A protein surface that is greasy in one patch and charged in the next sets a binder two problems at once. Oily side chains must find oily partners, charged ones must meet opposite charges, and both must happen in a single pose. The target here, a TetR-family transcriptional regulator from an unclassified Streptococcus, presents such a surface. The binder is a nanobody, a single antibody domain that makes its contacts mainly through three loops, CDR1, CDR2 and CDR3. Every binding outcome in this document is computed from predicted interface scores, not measured by experiment, and the structures are computed models too.

Target sequence: MVERKMSPNSLENLKKSNQEANAITRESLEISLLQLLERKSLSKITISELVHRAGVSRSAFYRNYSSKEEILETIFKRSIQRMLAPLSQYSKKADLYLIWLSLFKAAKKEAYVISLAVDYGMEKLLEQAIFDFLEKRNEAKQKKWELI

Starting nanobody: QVQLVESGGGSVQAGGSLRLSCAASGNTFIVSVRGWFRQGPGKEREGVASIRVRRGSTYYTDSVKGRFTISQDNAKNTIYLQMNSLKPEDTAMYFCAGQRIALTPSLAPEEVTYWGRGTQVTVSS

Predicted complex (target, then binder):
Amino acid sequence: MVERKMSPNSLENLKKSNQEANAITRESLEISLLQLLERKSLSKITISELVHRAGVSRSAFYRNYSSKEEILETIFKRSIQRMLAPLSQYSKKADLYLIWLSLFKAAKKEAYVISLAVDYGMEKLLEQAIFDFLEKRNEAKQKKWELI
Amino acid sequence: QVQLVESGGGSVQAGGSLRLSCAASGNTFIVSVRGWFRQGPGKEREGVASIRVRRGSTYYTDSVKGRFTISQDNAKNTIYLQMNSLKPEDTAMYFCAGQRIALTPSLAPEEVTYWGRGTQVTVSS
């Protein structure tokens, strides 16, 4: 019997290291795509130049993404999360005006990514995310009343 | 940087047509939205029409819908404004504009990154 199994701590550290390497690969690709999009359209950016700029292999690209479009979509989804996450801190008593004001302020911080995403027809992701947030807020208010 | 040069202005009688052009030079790819503003005598500069360059979607202010058409020729880095059925109230200095970042389809003057020098359009009754 081979007794060269890794300890539980060693296996956990290796998994953590692999997750960190993939995260670095994703971040490098995202930064590189945004830099290239300042100079040329998404359709004109090749996978070869993208991975070369990012300092990663084509294999690393395909382990993390199906397409260049998916990278932009992921960047935009993360921007949406940054816009919406602080809104979950508002009390149930906060009025809708304060929520919309906070959303507008957050959108200004993400303005470049939002503008780019709209350029490539991804605005429905934001519209749906805002709709889902408001729907969940309504459901939470309704459930509170039902428990009384 | 981006430089914008308008042309095609002039005088025309009511009901007539004009076509404005705006040639762009420099790093035009960083511009998300291009469009037209106008400023009449004693009035504030107002957005007229815009086009989101990479997508092709257009916006028009209500007073020009159905009469004006914005278009682009990417090979020439030029946008156009076809103005039909012109009215005296269309008399204004027309400015080409570019926005680097645009969250809405309409142009707000304070969000414009690049301005042209303007071309005069005069519509006589």
């Amino acid at each position: 019997m081979v007794e060269r199994k890794m300890s539980p701590n060693s296996l956990e550290n290796l998994k953590k290291s692999n997750q960190e390497a993939n995260a670095i690969t994703r971040e490098s690709l995202e930064i590189s795509l945004l830099q290239l999009l300042e100079r040329k359209s998404l359709s004109k950016i090749t996978i070869s130049e993208l991975v070369h700029r990012a300092g990663v292999s084509r294999s690393a690209f395909y382990r993390n993404y199906s397409s260049k479009e998916e990278i932009l979509e992921t960047i935009f989804k993360r921007s949406i999360q940054r816009m919406l996450a602080p809104l979950s801190q508002y009390s149930k008593k906060a009025d809708l005006y304060l929520i919309w004001l906070s959303l507008f302020k957050a959108a200004k911080k993400e303005a470049y990514v939002i503008s780019l995403a709209v350029d490539y027809g991804m605005e429905k992701l934001l519209e749906q995310a805002i709709f889902d947030f408001l729907e969940k807020r309504n459901e939470a208010k309704q459930k509170k009343w039902e428990l009384i | 940087q981006v430089q914008l040069v308008e042309s095609g202005g002039g005088s025309v009688q009511a009901g007539g047509s004009l076509r404005l052009s705006c040639a762009a030079s420099g790093n035009t790819f960083i511009v998300s939205v291009r469009g037209w503003f106008r400023q009449g005598p004693g009035k504030e500069r107002e957005g007229v029409a815009s086009i989101r360059v990479r997508r092709g979607s257009t916006y028009y202010t209500d007073s020009v819908k159905g009469r004006f058409t914005i278009s682009q020729d990417n090979a020439k880095n030029t946008i156009y404004l076809q103005m039909n059925s012109l009215k005296p109230e269309d008399t204004a200095m027309y400015f080409c504009a570019g926005q680097r970042i645009a969250l809405t389809p309409s142009l707000a003057p304070e969000e414009v990154t690049y301005w042209g020098r303007g071309t005069q359009v005069t519509v006589s009754s």

Residues are numbered sequentially along each chain as shown. On the target, Ala107, Ala111, Tyr112 and Ile114 form the greasier area, and Asp119 and Glu123 supply negative charge. A separate stretch, Glu38 to Ser41, mixes acid, base and hydroxyl. In the starting model, the nanobody's CDR3 covers the greasy area with Ile101 and Leu103, while the backbone of Ala102 hydrogen-bonds to target Ser115. In CDR2, Arg52 and Arg54 form salt bridges with Asp119, and Arg55 forms one with Glu123. In CDR1, Phe29 rests against Arg39, Lys40 and Ser41, and Ser32 hydrogen-bonds to Ser115 and Asp119. This design is the first baseline.

The first step makes one mutation in CDR3, isoleucine 101 to asparagine. It is favored by the calculation, and asparagine joins the baseline. The old and new side chains both lie against target Ala111 and Tyr112, so the list of neighbors at this position does not change. What changes is polarity, and a polar side chain may simply suit the place beside Tyr112 better. Elsewhere, Leu103 picks up a contact with Ala107, while Ser32 loses its hydrogen bond to Asp119 and Arg54 its contact with Tyr120.

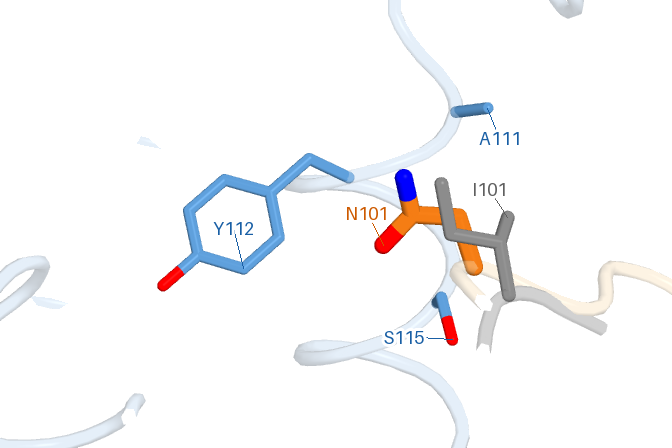
Isoleucine 101 to asparagine, with the old side chain in gray, the new one in orange and target residues Ala111, Tyr112 and Ser115 in blue. These views use one predicted model apiece and draw its polar contacts as dashes; only those that persist from model to model count as bonds in the text.

The next step turns to CDR1, with serine 32 to arginine. The calculation strongly disfavors it, and the baseline stays put. Ser32 now makes only a slight contact with target Ser115, so little is lost by removing it. The difficulty more likely lies in what arrives: arginine is long and charged, and it may not fit where a small side chain sat. The model does not settle on a reliable placement for it, so its contacts cannot be read.

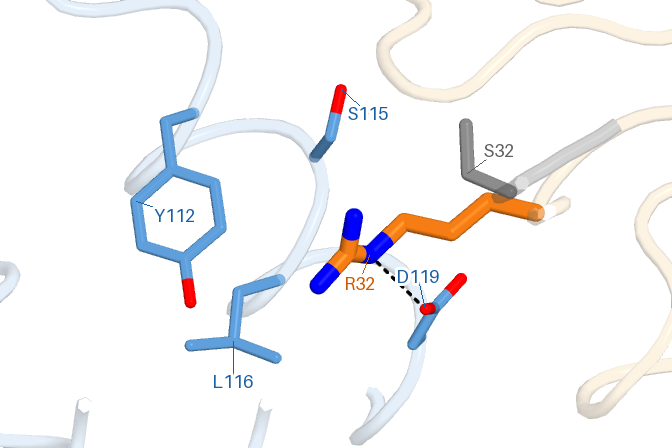
Serine 32 to arginine, shown with target residues Tyr112, Ser115, Leu116 and Asp119.

In CDR2, the mutation is arginine 52 to tyrosine. This too is strongly disfavored by the calculation, so Arg52 remains. In the baseline its side chain hydrogen-bonds to the backbone of target Ser115, lies along Val118 and Asp119, and forms a salt bridge with Asp119. Tyrosine is neutral and cannot replace that salt bridge, which is the likeliest reason for the drop. The variant has no dependable pose to show what tyrosine does instead.

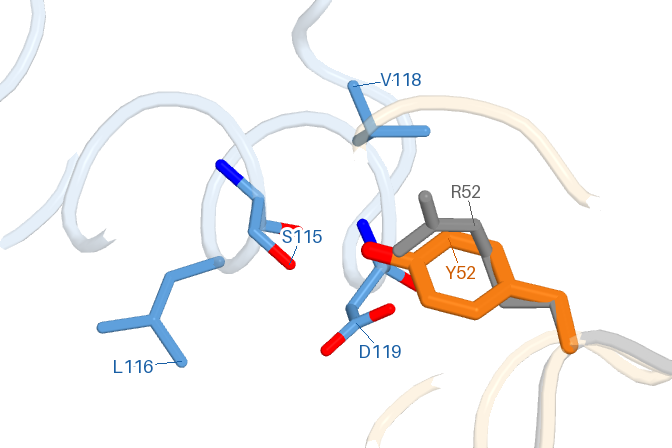
Arginine 52 to tyrosine, laid onto the earlier design's pose, with target residues Ser115, Leu116, Val118 and Asp119.

Back in CDR3, leucine 103 is changed to isoleucine. The mutation is favored by the calculation, and the baseline now carries both Asn101 and Ile103. Leucine touches target Ala107, Ala111 and Ile114; isoleucine keeps the last two and gives up Ala107. Both side chains are greasy and equal in size, differing only in where they branch. The contacts, one fewer than before, do not explain the gain.

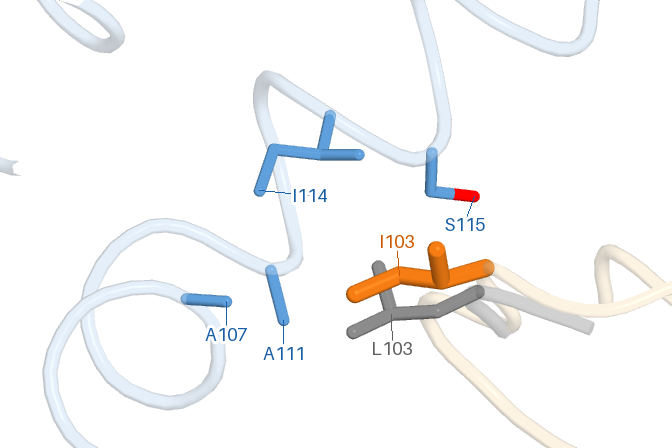
Leucine 103 to isoleucine, shown with target residues Ala107, Ala111, Ile114 and Ser115.

Four mutations then arrive together: serine 32 to arginine, asparagine 101 to isoleucine, alanine 102 to glycine, and isoleucine 103 to leucine. Two of them restore starting residues. The set is strongly disfavored by the calculation and is dropped. At stake are Asn101's contacts with target Ala111 and Tyr112, the backbone hydrogen bond from residue 102 to Ser115, and Ile103's contacts with Ala111 and Ile114. None can be traced in the variant, whose pose is uncertain. Arginine 32 has already fared badly alone, but this step cannot divide the blame.

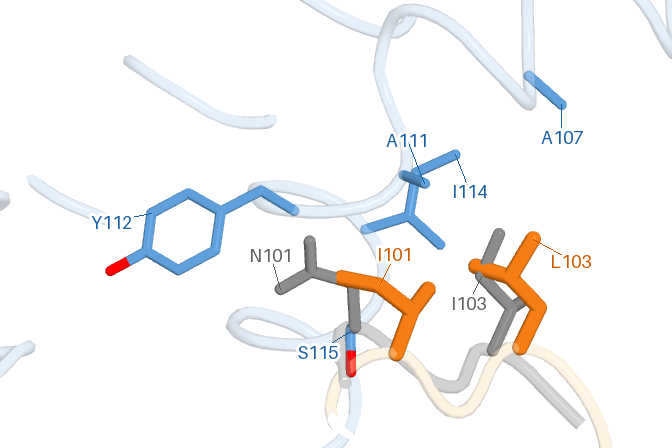
Asparagine 101 to isoleucine and isoleucine 103 to leucine, shown with target residues Ala107, Ala111, Tyr112, Ile114 and Ser115.

Now CDR2 again, with arginine 54 to isoleucine. Here the calculation is neutral, neither favoring nor disfavoring the change, and the baseline keeps arginine. Arg54 lies against target Asp119 and forms a salt bridge with it. Isoleucine gives up that charge pairing but touches both Asp119 and Tyr120. A greasy contact with the tyrosine may roughly repay the lost salt bridge.

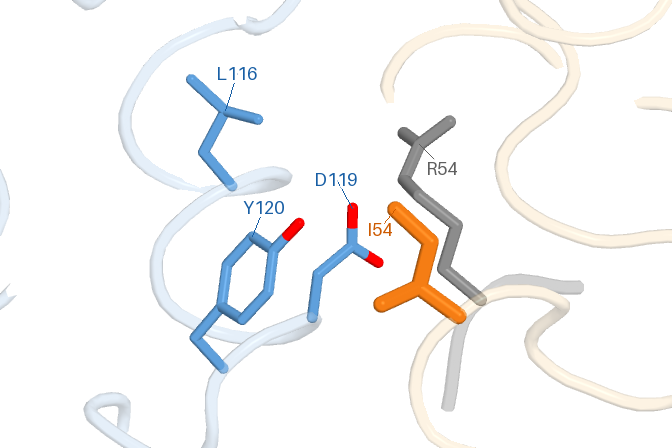
Arginine 54 to isoleucine, shown with target residues Leu116, Asp119 and Tyr120.

Serine 32 to arginine returns, this time alone on the baseline that carries Ile103. Once more it is strongly disfavored by the calculation and not kept. This model does place the side chain: arginine reaches target Tyr112, Ser115, Leu116 and Asp119, and forms a salt bridge with Asp119. On paper that is far more than serine's slight touch on Ser115. The contacts therefore do not explain the verdict, though the bulk of arginine remains a plausible cost.

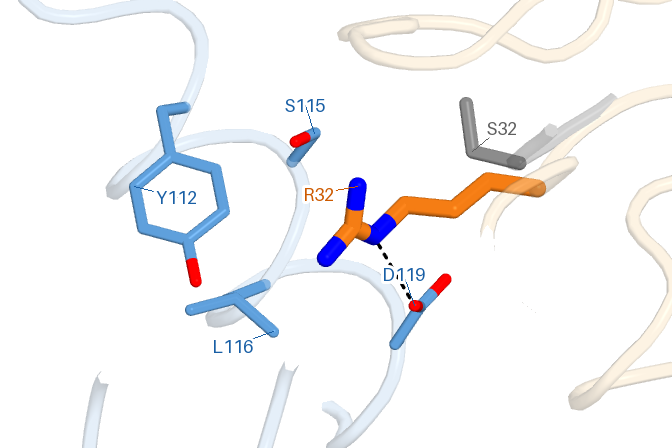
Serine 32 to arginine on the later baseline, shown with target residues Tyr112, Ser115, Leu116 and Asp119.

At the center of the CDR3 contact, alanine 102 becomes serine. The calculation barely distinguishes the two, and alanine stays in the baseline. The hydrogen bond to target Ser115 comes from the backbone of residue 102, and it survives the mutation. Serine is only slightly larger than alanine, so it probably disturbs little. Nearby, Ile103 gains a contact with Ala107.

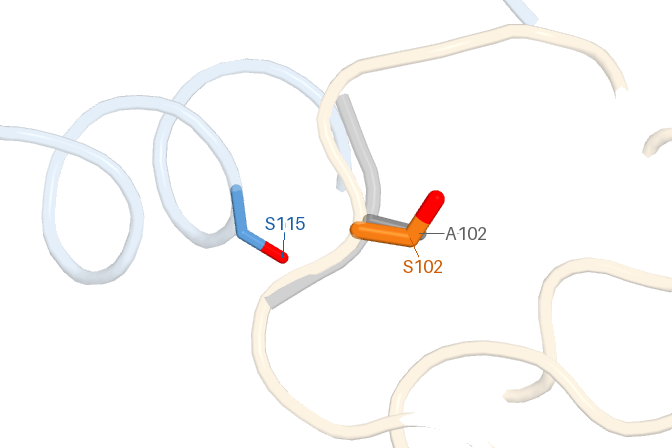
Alanine 102 to serine, shown with target residue Ser115.

The third CDR2 arginine is tested by arginine 55 to tryptophan. The result is strongly disfavored by the calculation, and Arg55 stays. Its side chain hydrogen-bonds to the backbone of target Val118 and forms a salt bridge with Glu123. Tryptophan is large, aromatic and uncharged, so it cannot answer Glu123's negative charge; that loss probably matters. No trustworthy pose shows where the ring goes.

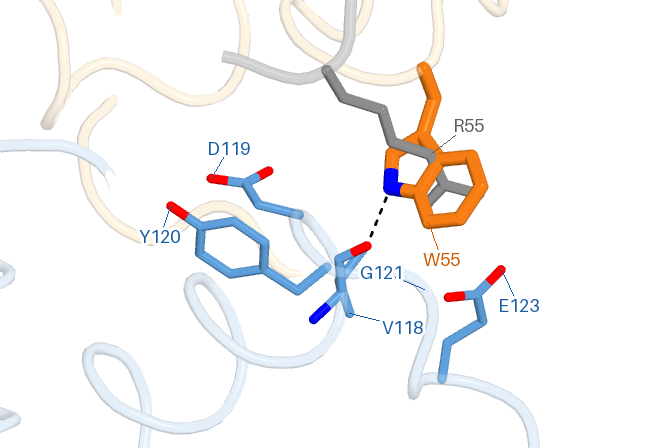
Arginine 55 to tryptophan, shown with target residues Val118, Asp119, Tyr120, Gly121 and Glu123.

Position 101 comes up again with asparagine 101 to valine. This is disfavored by the calculation, plainly though not drastically, and asparagine remains. Valine touches the same target residues, Ala111 and Tyr112, and Ser32 even gains hydrogen bonds to Ser115 and Asp119. Yet the greasy side chain ranks below the polar one, just as isoleucine did at the first step. Polarity at 101 is the reading that fits both comparisons, although the contacts themselves do not show why.

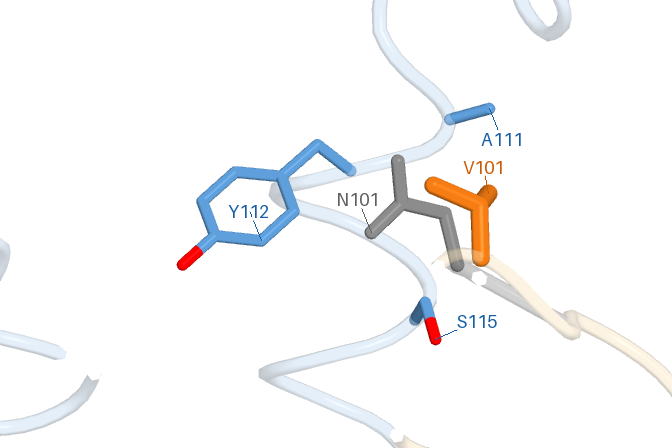
Asparagine 101 to valine, shown with target residues Ala111, Tyr112 and Ser115.

Arginine 52 to tyrosine is also repeated, now with Ile103 in the baseline. It is again strongly disfavored by the calculation, leaving Arg52 in place. The contacts at risk are the same: the hydrogen bond to the backbone of target Ser115, the packing on Val118 and Asp119, and the salt bridge with Asp119. Tyrosine again lacks a reliable pose, and the missing positive charge is still the simplest explanation.

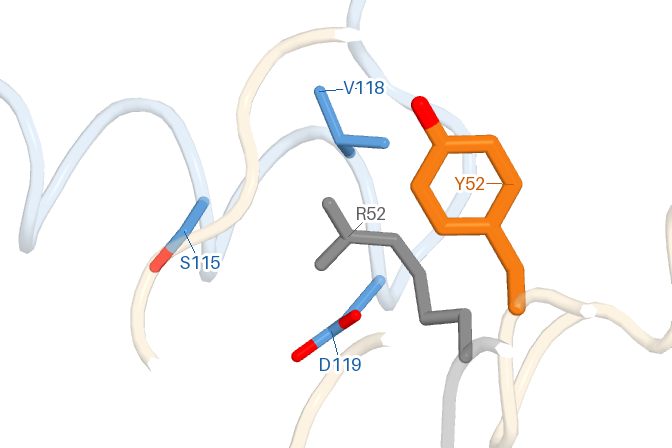
Arginine 52 to tyrosine on the later baseline, shown with target residues Ser115, Val118 and Asp119.

The next step remodels CDR3 with four mutations: asparagine 101 to glycine, alanine 102 to proline, isoleucine 103 to phenylalanine, and alanine 108 to serine. Together they are strongly disfavored by the calculation, and none is carried forward. The first three positions touch the target in the baseline, while Ala108 has no steady contact with it. One plausible contributor is proline, which has no backbone N-H to donate and is unusually rigid. But the mutations came as a group, the pose is unreliable, and no single one can be held responsible.

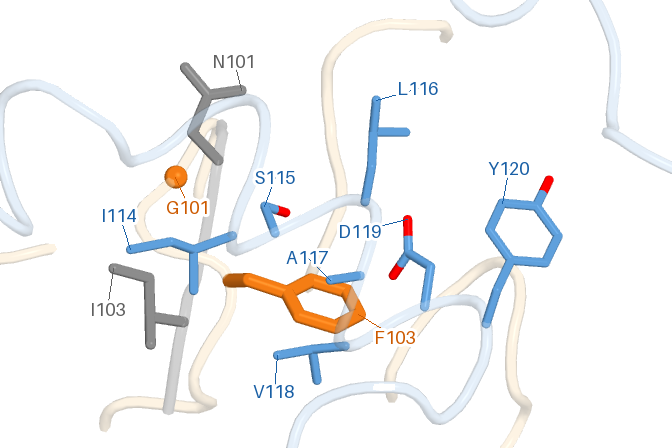
Asparagine 101 to glycine and isoleucine 103 to phenylalanine, laid onto the earlier design's pose, with target residues Ile114, Ser115, Leu116, Ala117, Val118, Asp119 and Tyr120.

Alanine 102 to histidine puts a ring at the position that holds Ser115 through its backbone. The calculation strongly disfavors it, and alanine stays. Histidine still has a backbone that could in principle make the same hydrogen bond, so the side chain is the likelier problem. It is much bulkier than alanine or serine and may not fit. The variant's contacts cannot be read with confidence.

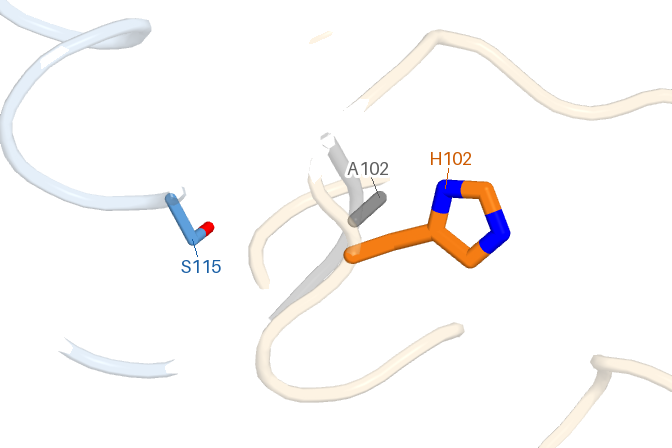
Alanine 102 to histidine, shown with target residue Ser115.

The same position then receives a long, positively charged side chain: alanine 102 to lysine. This mutation is likewise strongly disfavored by the calculation, and the baseline is unchanged. The backbone hydrogen bond to target Ser115 can no longer be confirmed, because the pose is uncertain. Histidine and lysine differ in shape and charge but are both far larger than alanine, so size is the reason that covers both.

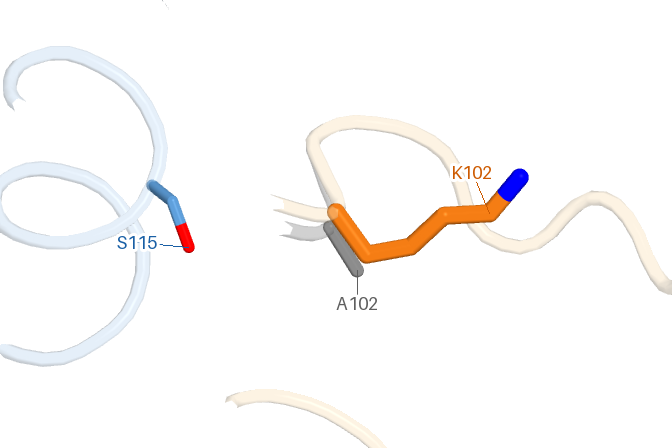
Alanine 102 to lysine, shown with target residue Ser115.

Four mutations now spread across all three loops: phenylalanine 29 to proline, valine 31 to isoleucine, arginine 54 to isoleucine, and proline 105 to valine. The combination is strongly favored by the calculation, and all four enter the baseline. Phe29 had lain against target Glu38, Arg39 and Lys40; Pro29 only grazes Glu38 and Arg39. Its unchanged neighbors take over, with Asn27 hydrogen-bonding to Arg39 and Ile30 both touching Glu38 and pairing with it backbone to backbone. Ile54 trades the salt bridge with Asp119 for contacts with Asp119 and Tyr120. Positions 31 and 105 have no steady target contact before or after, and the backbone hydrogen bond from Ala102 to Ser115 is lost. The new CDR1 contacts may account for part of the gain. Isoleucine 54 was neutral alone, but the other three are never separated, so the credit stays shared.

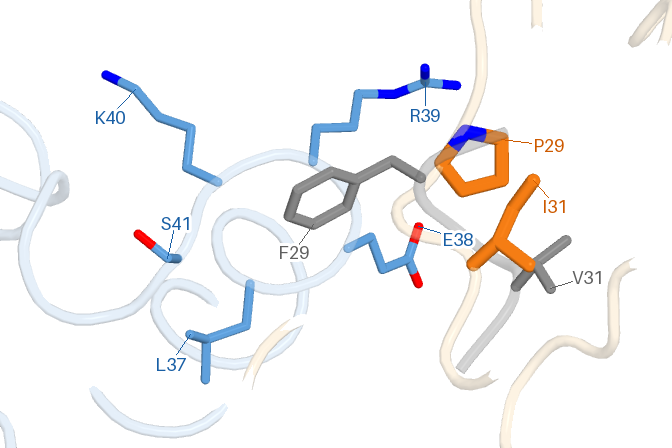
Phenylalanine 29 to proline and valine 31 to isoleucine, shown with target residues Leu37, Glu38, Arg39, Lys40 and Ser41.

On this new baseline, asparagine 27 in CDR1 becomes aspartic acid. The calculation rates the two about equally, and asparagine is retained. Asn27 hydrogen-bonds to target Arg39 through both its backbone and its side chain; Asp27 forms a salt bridge with the same arginine. Opposite charges suit each other here, but the gain may be offset by the hydrogen bonds given up.

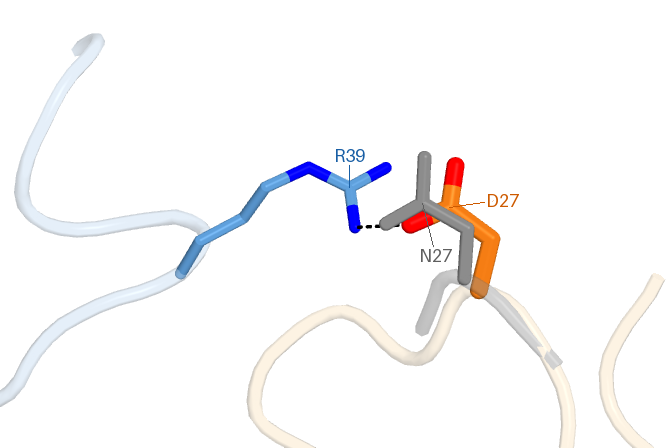
Asparagine 27 to aspartic acid, shown with target residue Arg39.

The best design overall is therefore the baseline that entered this last step, strongly favored over the start by the calculation. It differs from the start by proline 29, isoleucine 31, isoleucine 54, asparagine 101, isoleucine 103 and valine 105.

Best design: QVQLVESGGGSVQAGGSLRLSCAASGNTPIISVRGWFRQGPGKEREGVASIRVIRGSTYYTDSVKGRFTISQDNAKNTIYLQMNSLKPEDTAMYFCAGQRNAITVSLAPEEVTYWGRGTQVTVSS

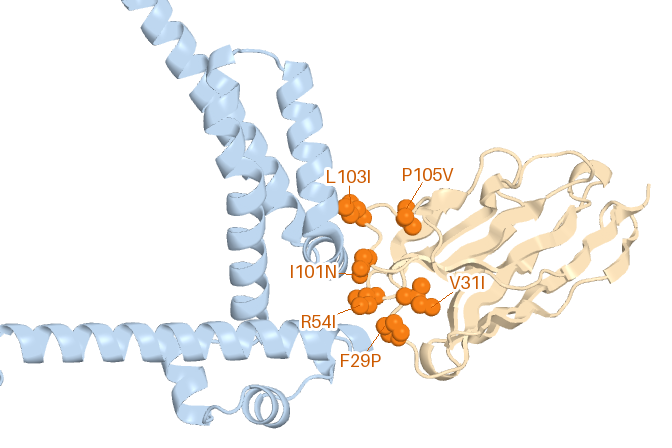
The whole final complex, with the target in pale blue, the nanobody in pale orange and the side chains that differ from the start as orange spheres.

What does this target want from a binder? The predictions favor positive charge at two places in CDR2. Arg52 faces Asp119, and Arg55 faces Glu123 while also holding the backbone of Val118. Tyrosine at 52 and tryptophan at 55 both fare badly, though no other replacements were tried there. Position 54 is more forgiving: arginine and isoleucine are nearly interchangeable when swapped alone.

In CDR3, the predictions favor polar asparagine at 101, beside Ala111 and Tyr112, over isoleucine or valine. They favor a small residue at 102, where alanine and serine do about equally well and histidine and lysine do not. At 103 they favor greasy isoleucine over leucine, against Ala111 and Ile114; phenylalanine was seen only within a failing group, so its own effect is unknown.

In CDR1, the predictions advise against arginine at 32, even when it appears to reach Asp119. Asn27 and Ile30 carry the contacts with Glu38, Arg39 and Lys40, and either asparagine or aspartic acid serves at 27. Proline 29, isoleucine 31 and valine 105 are worth keeping together, since their separate effects remain unresolved. The broader lesson the predictions favor is to match charge with charge at 52 and 55, keep side chains small at 32 and 102, and not judge a mutation by its number of contacts alone.